# Minibinder edits against response regulator MprA

The target is the response regulator MprA from Nocardioides, possibly a single domain of it.

Target sequence: MIVHVINVQEISLDPDTRRAWRAGDEITLSRKEFDLVHALIARAGDIVTREELMRDVWHTSFWTSSKTIDVHLGWVRRKLGDDSRNPHLITTIRGKGLRFETASPAA

Starting binder sequence: SGAERIRRRLIDLMERHEALQDIVQSDPEEALRRQERIIAEFREVQRDMAGVSDVDAFDRKVARLLGEVFREMLVLLERMVRARRAQ

In silico complex, binder last:
Amino acid sequence: MIVHVINVQEISLDPDTRRAWRAGDEITLSRKEFDLVHALIARAGDIVTREELMRDVWHTSFWTSSKTIDVHLGWVRRKLGDDSRNPHLITTIRGKGLRFETASPAA
Amino acid sequence: SGAERIRRRLIDLMERHEALQDIVQSDPEEALRRQERIIAEFREVQRDMAGVSDVDAFDRKVARLLGEVFREMLVLLERMVRARRAQ
């Protein structure tokens, strides 16, 4: 199956080649960083639960902490230019999960 | 830069940590030994971070979270090895 390039806001992701861009400039994501962004951006606008992320990105056993999501989110936000205190791309929905926003909040 | 080298070391440690999934059931004693080495190296990175001027609050927060992940896994692995030895 061929998966098309996903474009949301200034971020583009190509699952076939595992390449990513920010405003047309290619960025390098680690394997887990890419998988995390892909899981979120493919469902942009929807909440993806932490349970879903552990299952879909980390293919969980109980051997690792769900805090690994937060570590990778920190690295991802830096590479995407997303402010962790007032993000415009990836929002933490307390008690529920993460959401890749379809549009930036008003300035 | 100094902060970039720190970030690469932290990423390497996380990747090695995540690779333990491949051996944790078949060889939990080796997984434990590797996790202990990861933690020892992580402590070295934490010490080196103190001397790097361009490490920011964001890098320090990520390192703190990573330390929490590593400690939680160490506890889990110690319990698994103890349980296996008791069989």

All structures and outcomes here are computed, with each design judged by a predicted interface score and none by experiment.

1. The edit is glutamine in place of Ile11, which sits in the binder's first helix and rests against target Trp75. It is predicted to improve binding, and the design becomes the running best. Gln11 keeps the tryptophan contact, while binder Met73 loses its contact with target Thr64. A longer, unbranched side chain may fit beside the ring more easily.

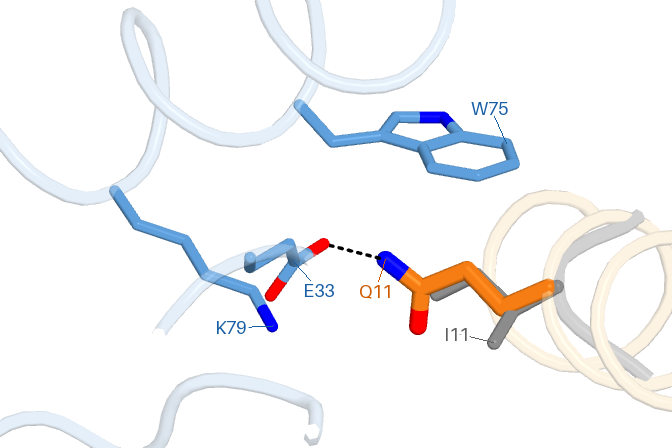
Glutamine in place of Ile11 with target Glu33, Trp75 and Lys79; close-ups show the old side chain gray, the new one orange and target residues blue. Each close-up shows one of several predicted models, with close polar atoms joined by dashes; the description keeps to bonds found in a majority of the models.

2. This design has isoleucine in place of Gln25, a first-helix residue with no consistent target contact. Predicted affinity is essentially unchanged, so the edit is not kept. Ile25 reaches target Trp63, but extra hydrophobic contact here seems to add little.

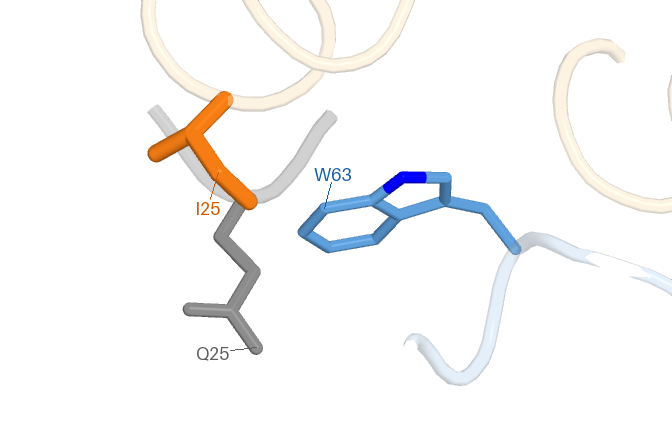
Isoleucine in place of Gln25, with target Trp63.

3. The binder takes asparagine in place of Phe58, whose ring lies against target Gly74, Arg78 and Ser84 from the third helix. The design is superior by the score and becomes the running best, with Gln11 retained. Asn58 hydrogen-bonds to the backbone of target Gly74, and binder Val62 now packs against that glycine too. Removing the bulky ring may let the helix settle closer.

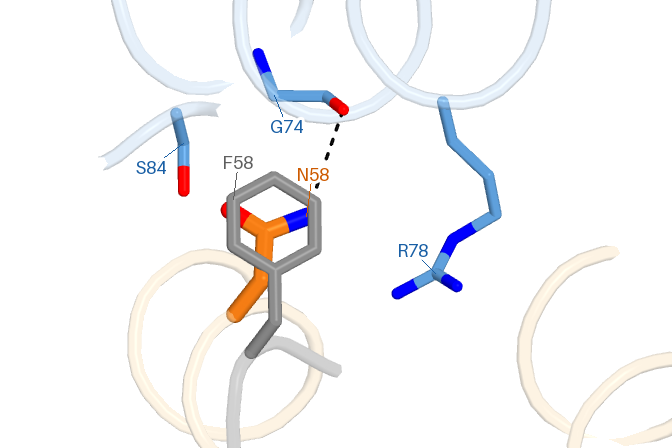
Asparagine in place of Phe58, with target Gly74, Arg78 and Ser84.

4. The edit is lysine in place of Leu76, a third-helix residue touching target Trp63. The calculation has no clear preference, and leucine stays. Lys76 hydrogen-bonds to the backbone of target Phe62, which perhaps just offsets the lost tryptophan packing.

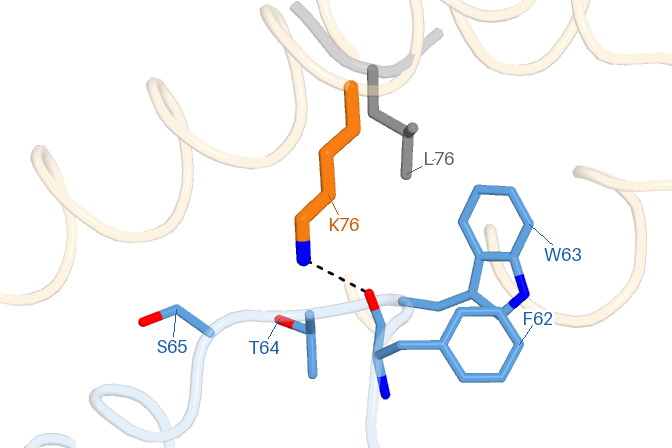
Lysine in place of Leu76, with target Phe62, Trp63, Thr64 and Ser65.

5. This design combines histidine in place of Arg7, glutamine in place of Asn58, phenylalanine in place of Leu65 and valine in place of Met80. The old residues meet target Arg78, Gly74, Asp70 and Trp63, respectively. It is predicted to bind more weakly and is dropped. His7 moves to target Trp75, Gln58 hydrogen-bonds to Ser84 instead of Gly74, Phe65 stays on Asp70, and Val80 loses Trp63. Binder Asp56 also loses its salt bridge to target Arg78. Any of these changes could contribute.

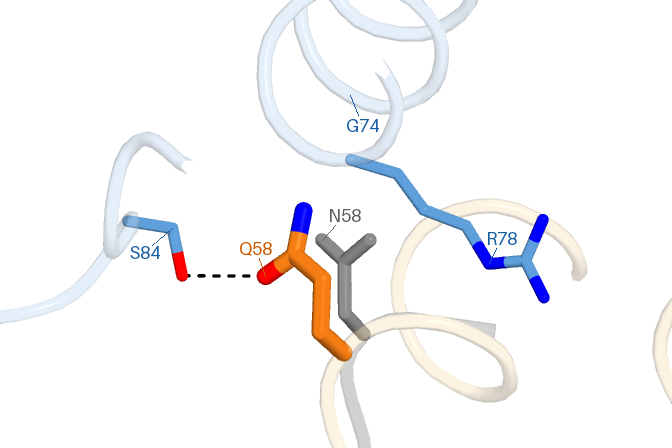
Glutamine in place of Asn58, with target Gly74, Arg78 and Ser84.

6. The binder takes tryptophan in place of Asp59, which forms a salt bridge from the third helix to target Arg78. Predicted affinity is much lower, and aspartate stays. Trp59 packs against target Trp75 and Arg78 but cannot balance the arginine's charge. Lost charge pairing, added bulk or both probably explain the drop.

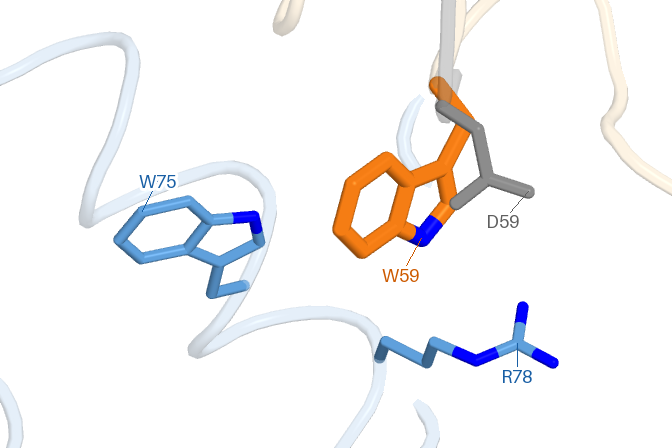
Tryptophan in place of Asp59, with target Trp75 and Arg78.

7. The edits are aspartate in place of Glu18, glutamate in place of Gln21, isoleucine in place of Val24 and isoleucine in place of Val69. Glu18 touches target Lys32 and hydrogen-bonds to Trp58 and Thr68, while Gln21 only grazes Trp58, Ser61 and Trp63. Val24 meets target Trp63, and Val69 meets Lys67. The design is level by the score and is not kept. Asp18 now hydrogen-bonds to target His72 instead, Glu21 forms salt bridges with Arg31 and Lys32, and the isoleucines keep the valines' partners. Gains and losses may cancel.

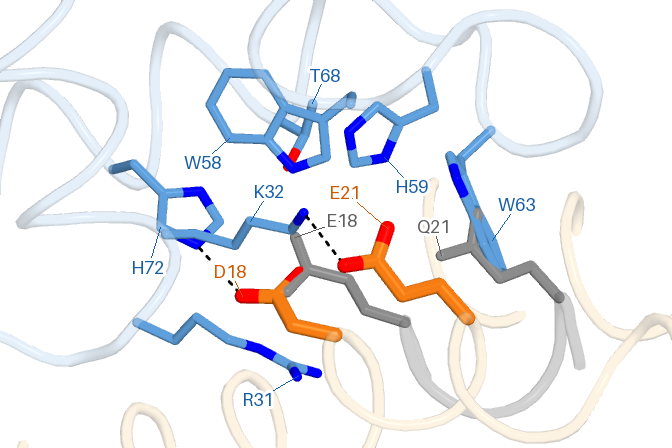
Aspartate in place of Glu18 and glutamate in place of Gln21, with target Arg31, Lys32, Trp58, His59, Trp63, Thr68 and His72.

8. The edit is alanine in place of Asp12, a first-helix residue that makes no stable contact with the target. Predicted binding holds steady, and the running best stands. Ala12 finds no partner either, so the position probably lies outside the interface.

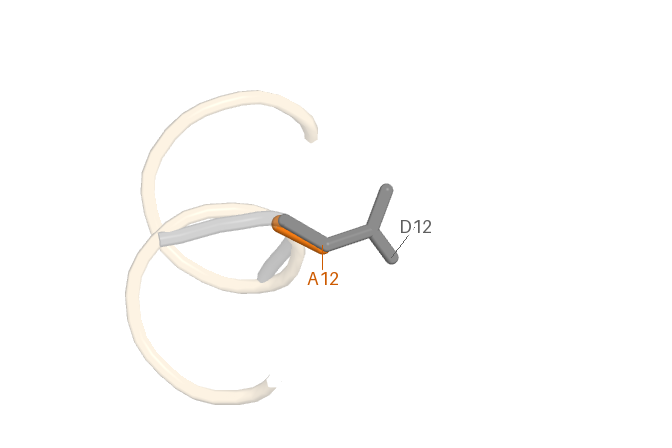
Alanine in place of Asp12, with no target residue near enough to draw.

9. This design has glutamate in place of Asp56, a binder loop residue salt-bridged to target Arg78. The calculation rates it about equal, so it is set aside. Glu56 keeps the bridge while binder Asp59 loses its own, suggesting that the arginine need not pair with both acids at once.

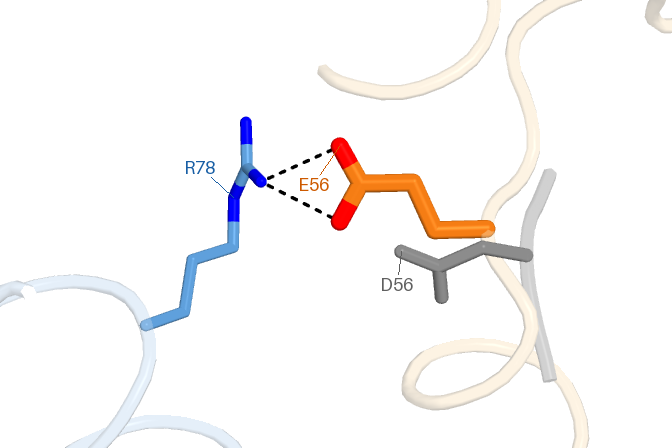
Glutamate in place of Asp56, with target Arg78.

10. The binder takes isoleucine in place of Val62, which lies against target Gly74 and Trp75 from the third helix. Predicted affinity stays about the same, and valine remains. Ile62 keeps both contacts, and binder Leu66 reaches target Trp75, but Asn58 loses its hydrogen bond to the target backbone. The extra methylene appears to be tolerated without net benefit.

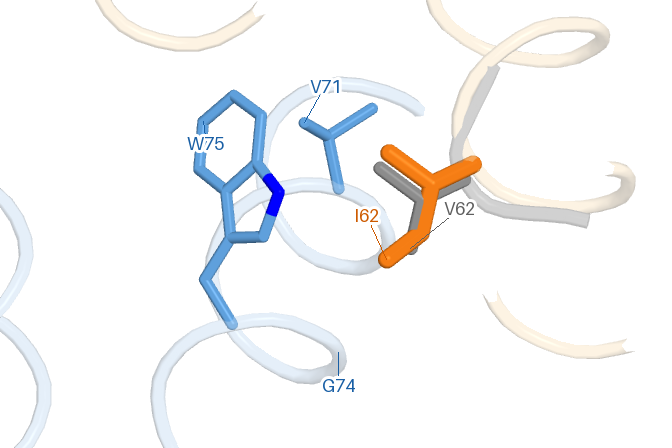
Isoleucine in place of Val62, with target Val71, Gly74 and Trp75.

11. The edits are leucine in place of Arg7, phenylalanine in place of Leu10, leucine in place of Asn58 and aspartate in place of Glu68. On the target, Arg7 sits near the like-charged Arg78, Leu10 brushes Trp75, Asn58 bonds to the Gly74 backbone, and Glu68 pairs with Lys67. The design is neither favored nor disfavored by the calculation and is not adopted. Leu7 packs against target Arg78 without charge repulsion, Leu58 shifts to Ser84, and Phe10 and Asp68 behave like their predecessors. The Asn58 hydrogen bond seems dispensable in this combination.

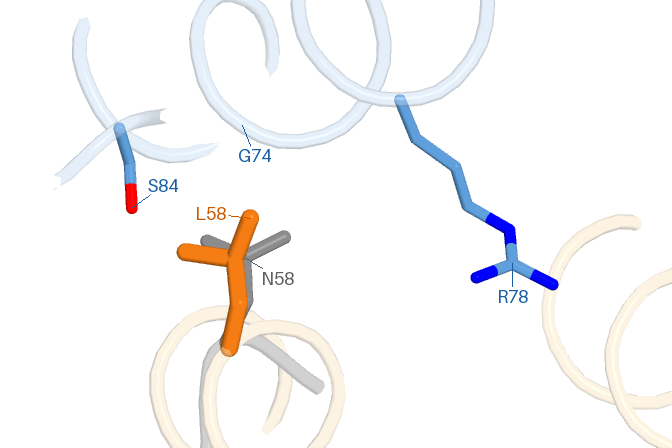
Leucine in place of Asn58, with target Gly74, Arg78 and Ser84.

12. The edit is arginine in place of Glu72, which hydrogen-bonds to target Ser65 and forms a salt bridge with Lys67 from the third helix. Predicted binding is little changed, and glutamate stays. Arg72 packs against target Ser65 and hydrogen-bonds to the Phe62 backbone, which may make up for the lost bridge.

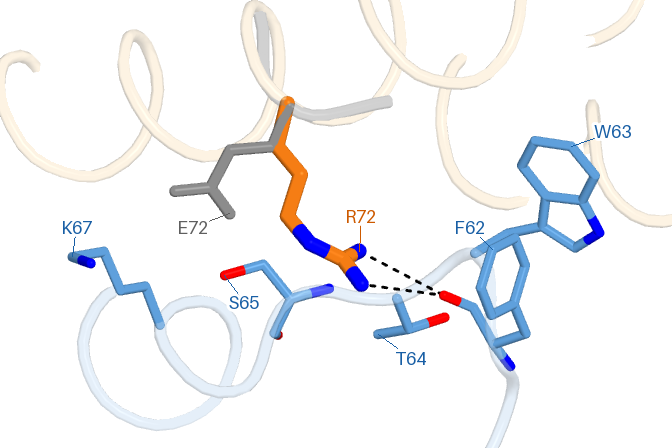
Arginine in place of Glu72, with target Phe62, Trp63, Thr64, Ser65 and Lys67.

13. This design combines valine in place of Leu10, methionine in place of Asp59, arginine in place of Leu66 and aspartate in place of Glu68. Leu10 skims target Trp75, Leu66 rests on Val71, and the acids pair with Arg78 and Lys67, respectively. The design is far inferior by the score and is dropped. The model cannot place the binder reliably, so new contacts are unknown. Removing the acid at 59 and putting a charge against target Val71 are plausible causes, though neither is isolated here.

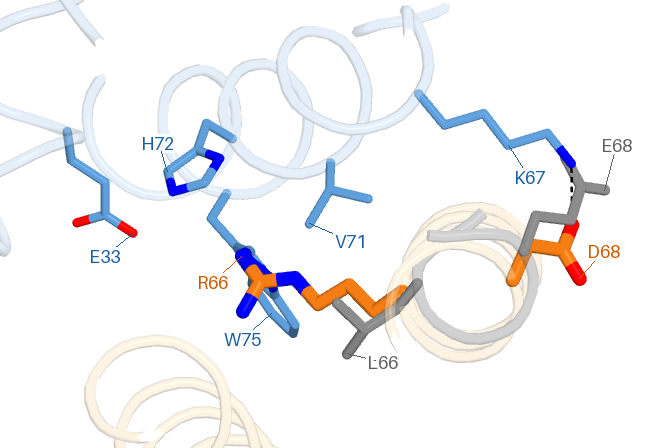
Arginine in place of Leu66 and aspartate in place of Glu68, with target Glu33, Lys67, Val71, His72 and Trp75.

14. The binder takes phenylalanine in place of Val24, a first-helix contact of target Trp63. Predicted affinity is comparable, and the edit is not carried forward. Phe24 lies against target Phe62 instead, apparently trading one aromatic partner for another.

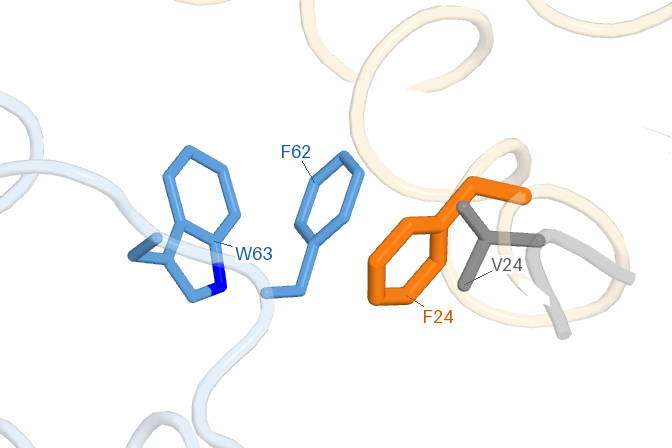
Phenylalanine in place of Val24, with target Phe62 and Trp63.

15. The edits are aspartate in place of Arg7, tyrosine in place of Met14, tyrosine in place of Leu66 and aspartate in place of Glu72. On the target, Arg7 lies by Arg78, Met14 packs against Thr68, Val71, His72 and Trp75, Leu66 touches Val71, and Glu72 engages Ser65 and Lys67. The set is predicted to impair binding severely and is discarded. Asp7 gains a salt bridge to target Arg78, Tyr14 and Tyr66 hydrogen-bond to Thr68 and Trp75, respectively, and Asp72 keeps its partners. However, binder Gln11 and Glu18 lose their hydrogen bonds to target Glu33 and Trp58. The rings may crowd the center of the interface, although no single edit can be blamed.

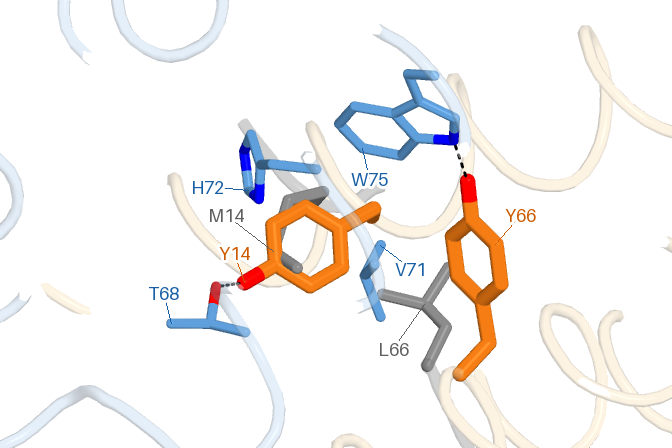
Tyrosine in place of both Met14 and Leu66, with target Thr68, Val71, His72 and Trp75.

16. The sole edit is aspartate in place of Glu18, which touches target Lys32 and hydrogen-bonds to Trp58 and Thr68 from the first helix. Predicted affinity is lower, so glutamate stays. Asp18 only grazes target Lys32 and Trp58, probably because it is too short. The accompanying edits in design 7 may have compensated for this.

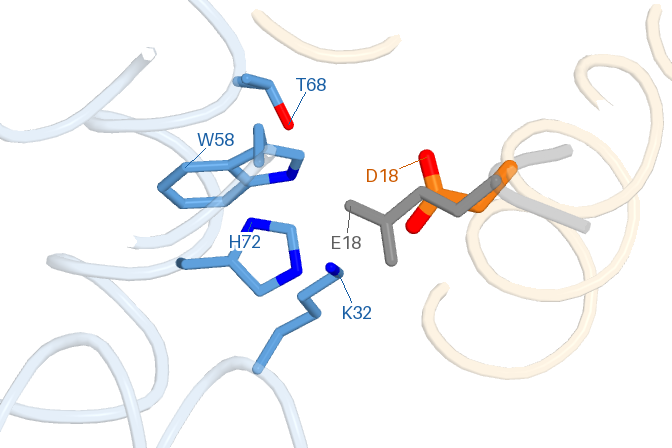
Aspartate in place of Glu18, with target Lys32, Trp58, Thr68 and His72.

17. This design has methionine in place of Gln11, which in the running best packs against target Trp75 and hydrogen-bonds to Glu33. The two designs are similar by the score, and glutamine remains. Met11 keeps only the tryptophan contact, suggesting that a long, unbranched shape matters more here than the hydrogen bond.

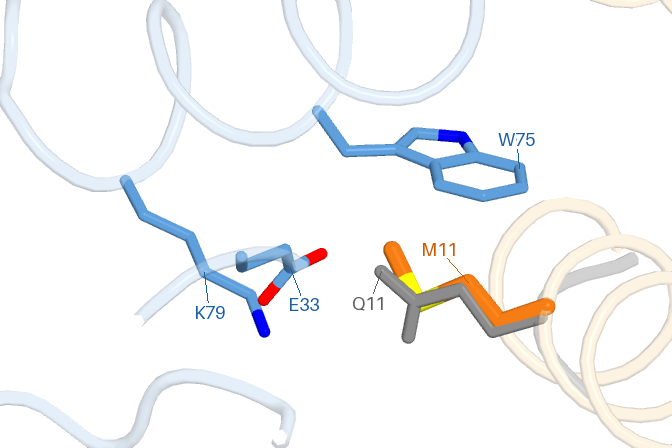
Methionine in place of Gln11, with target Glu33, Trp75 and Lys79.

18. The edits are tyrosine in place of Glu18, threonine in place of Val24, isoleucine in place of Leu65 and isoleucine in place of Leu76. Glu18 engages target Lys32, Trp58 and Thr68, Leu65 touches Asp70, and Val24 and Leu76 meet Trp63. The design is disfavored by the calculation and is not kept. Tyr18 retains the glutamate's partners and adds target His72, Ile65 extends to Lys67 and Val71, and Ile76 stays on Trp63. Thr24 loses its contact, and binder Met14 leaves target Val71. These contacts do not clearly explain the decline.

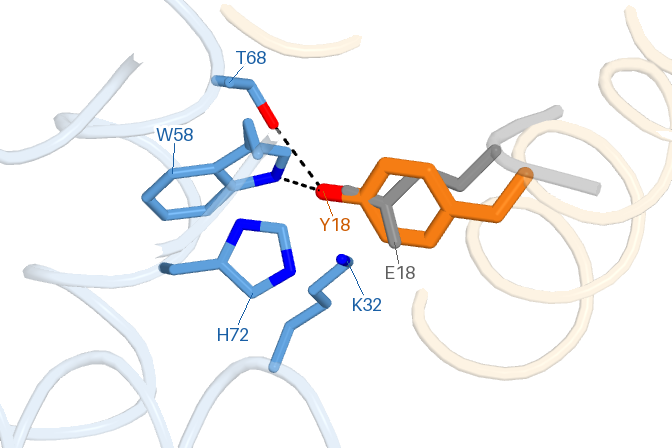
Tyrosine in place of Glu18, with target Lys32, Trp58, Thr68 and His72.

19. This design combines leucine in place of Gln25, methionine in place of Leu66, lysine in place of Leu76 and arginine in place of Glu78. In the running best, Gln25 and Leu76 touch target Trp63, Leu66 touches Val71, and Glu78 has no regular partner. The design is predicted to bind more tightly, and all its edits pass into the running best. Met66 spans target Val71 and Trp75, while Lys76 packs against Phe62 and Trp63 and hydrogen-bonds to the Phe62 backbone. Binder Gln21 and Leu77 gain contacts with target Thr64 and Trp63, but binder Leu25 and Arg78 make no lasting contact. Fuller packing may explain the gain, though Lys76 alone made no difference in design 4 and the credit belongs to the set.

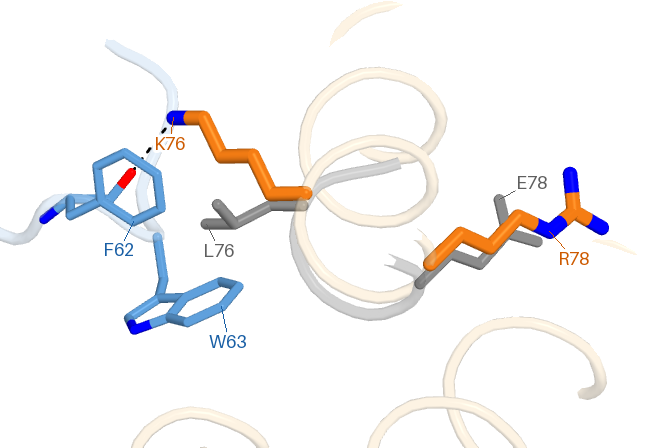
Lysine in place of Leu76 and arginine in place of Glu78, with target Phe62 and Trp63.

Design 19 is the best overall. It carries Gln11, Leu25, Asn58, Met66, Lys76 and Arg78, has a confidently modelled interface, and is far superior to the starting binder by the score.

Final binder sequence: SGAERIRRRLQDLMERHEALQDIVLSDPEEALRRQERIIAEFREVQRDMAGVSDVDANDRKVARLMGEVFREMLVKLRRMVRARRAQ

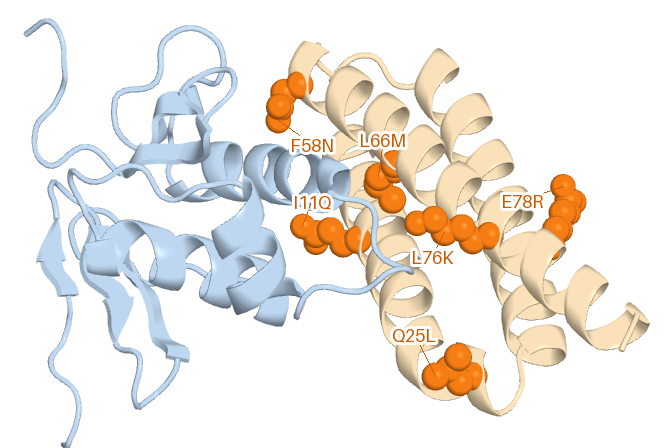
The final complex, with the target pale blue, the binder pale orange and side chains that differ from the start as orange spheres.

Against this target, the predictions favor flexible or aliphatic side chains over the patch around Val71 and Trp75. The binder supplies these with methionine at 14 and 66, valine or isoleucine at 62, and glutamine or methionine at 11. Around this center, the predictions favor glutamate at binder position 18, long enough to reach target Trp58, Thr68 and His72, and asparagine over phenylalanine at 58. Acids at binder positions 56 and 59 complement target Arg78.

The target loop bearing Phe62 and Trp63, met by binder Val24, Met73, Lys76, Leu77 and Met80, appears more permissive. Single edits at binder positions 24, 25, 72 and 76 barely move the prediction.

The calculations argue most directly against tryptophan at binder position 59 and against aspartate at 18 on its own. With less certainty, because the edits come in groups, they also argue against tyrosines at 14 and 66, arginine at 66, methionine at 59 and tyrosine at 18. Extra contacts alone are a poor guide, since bulky residues can add them while predicted affinity falls.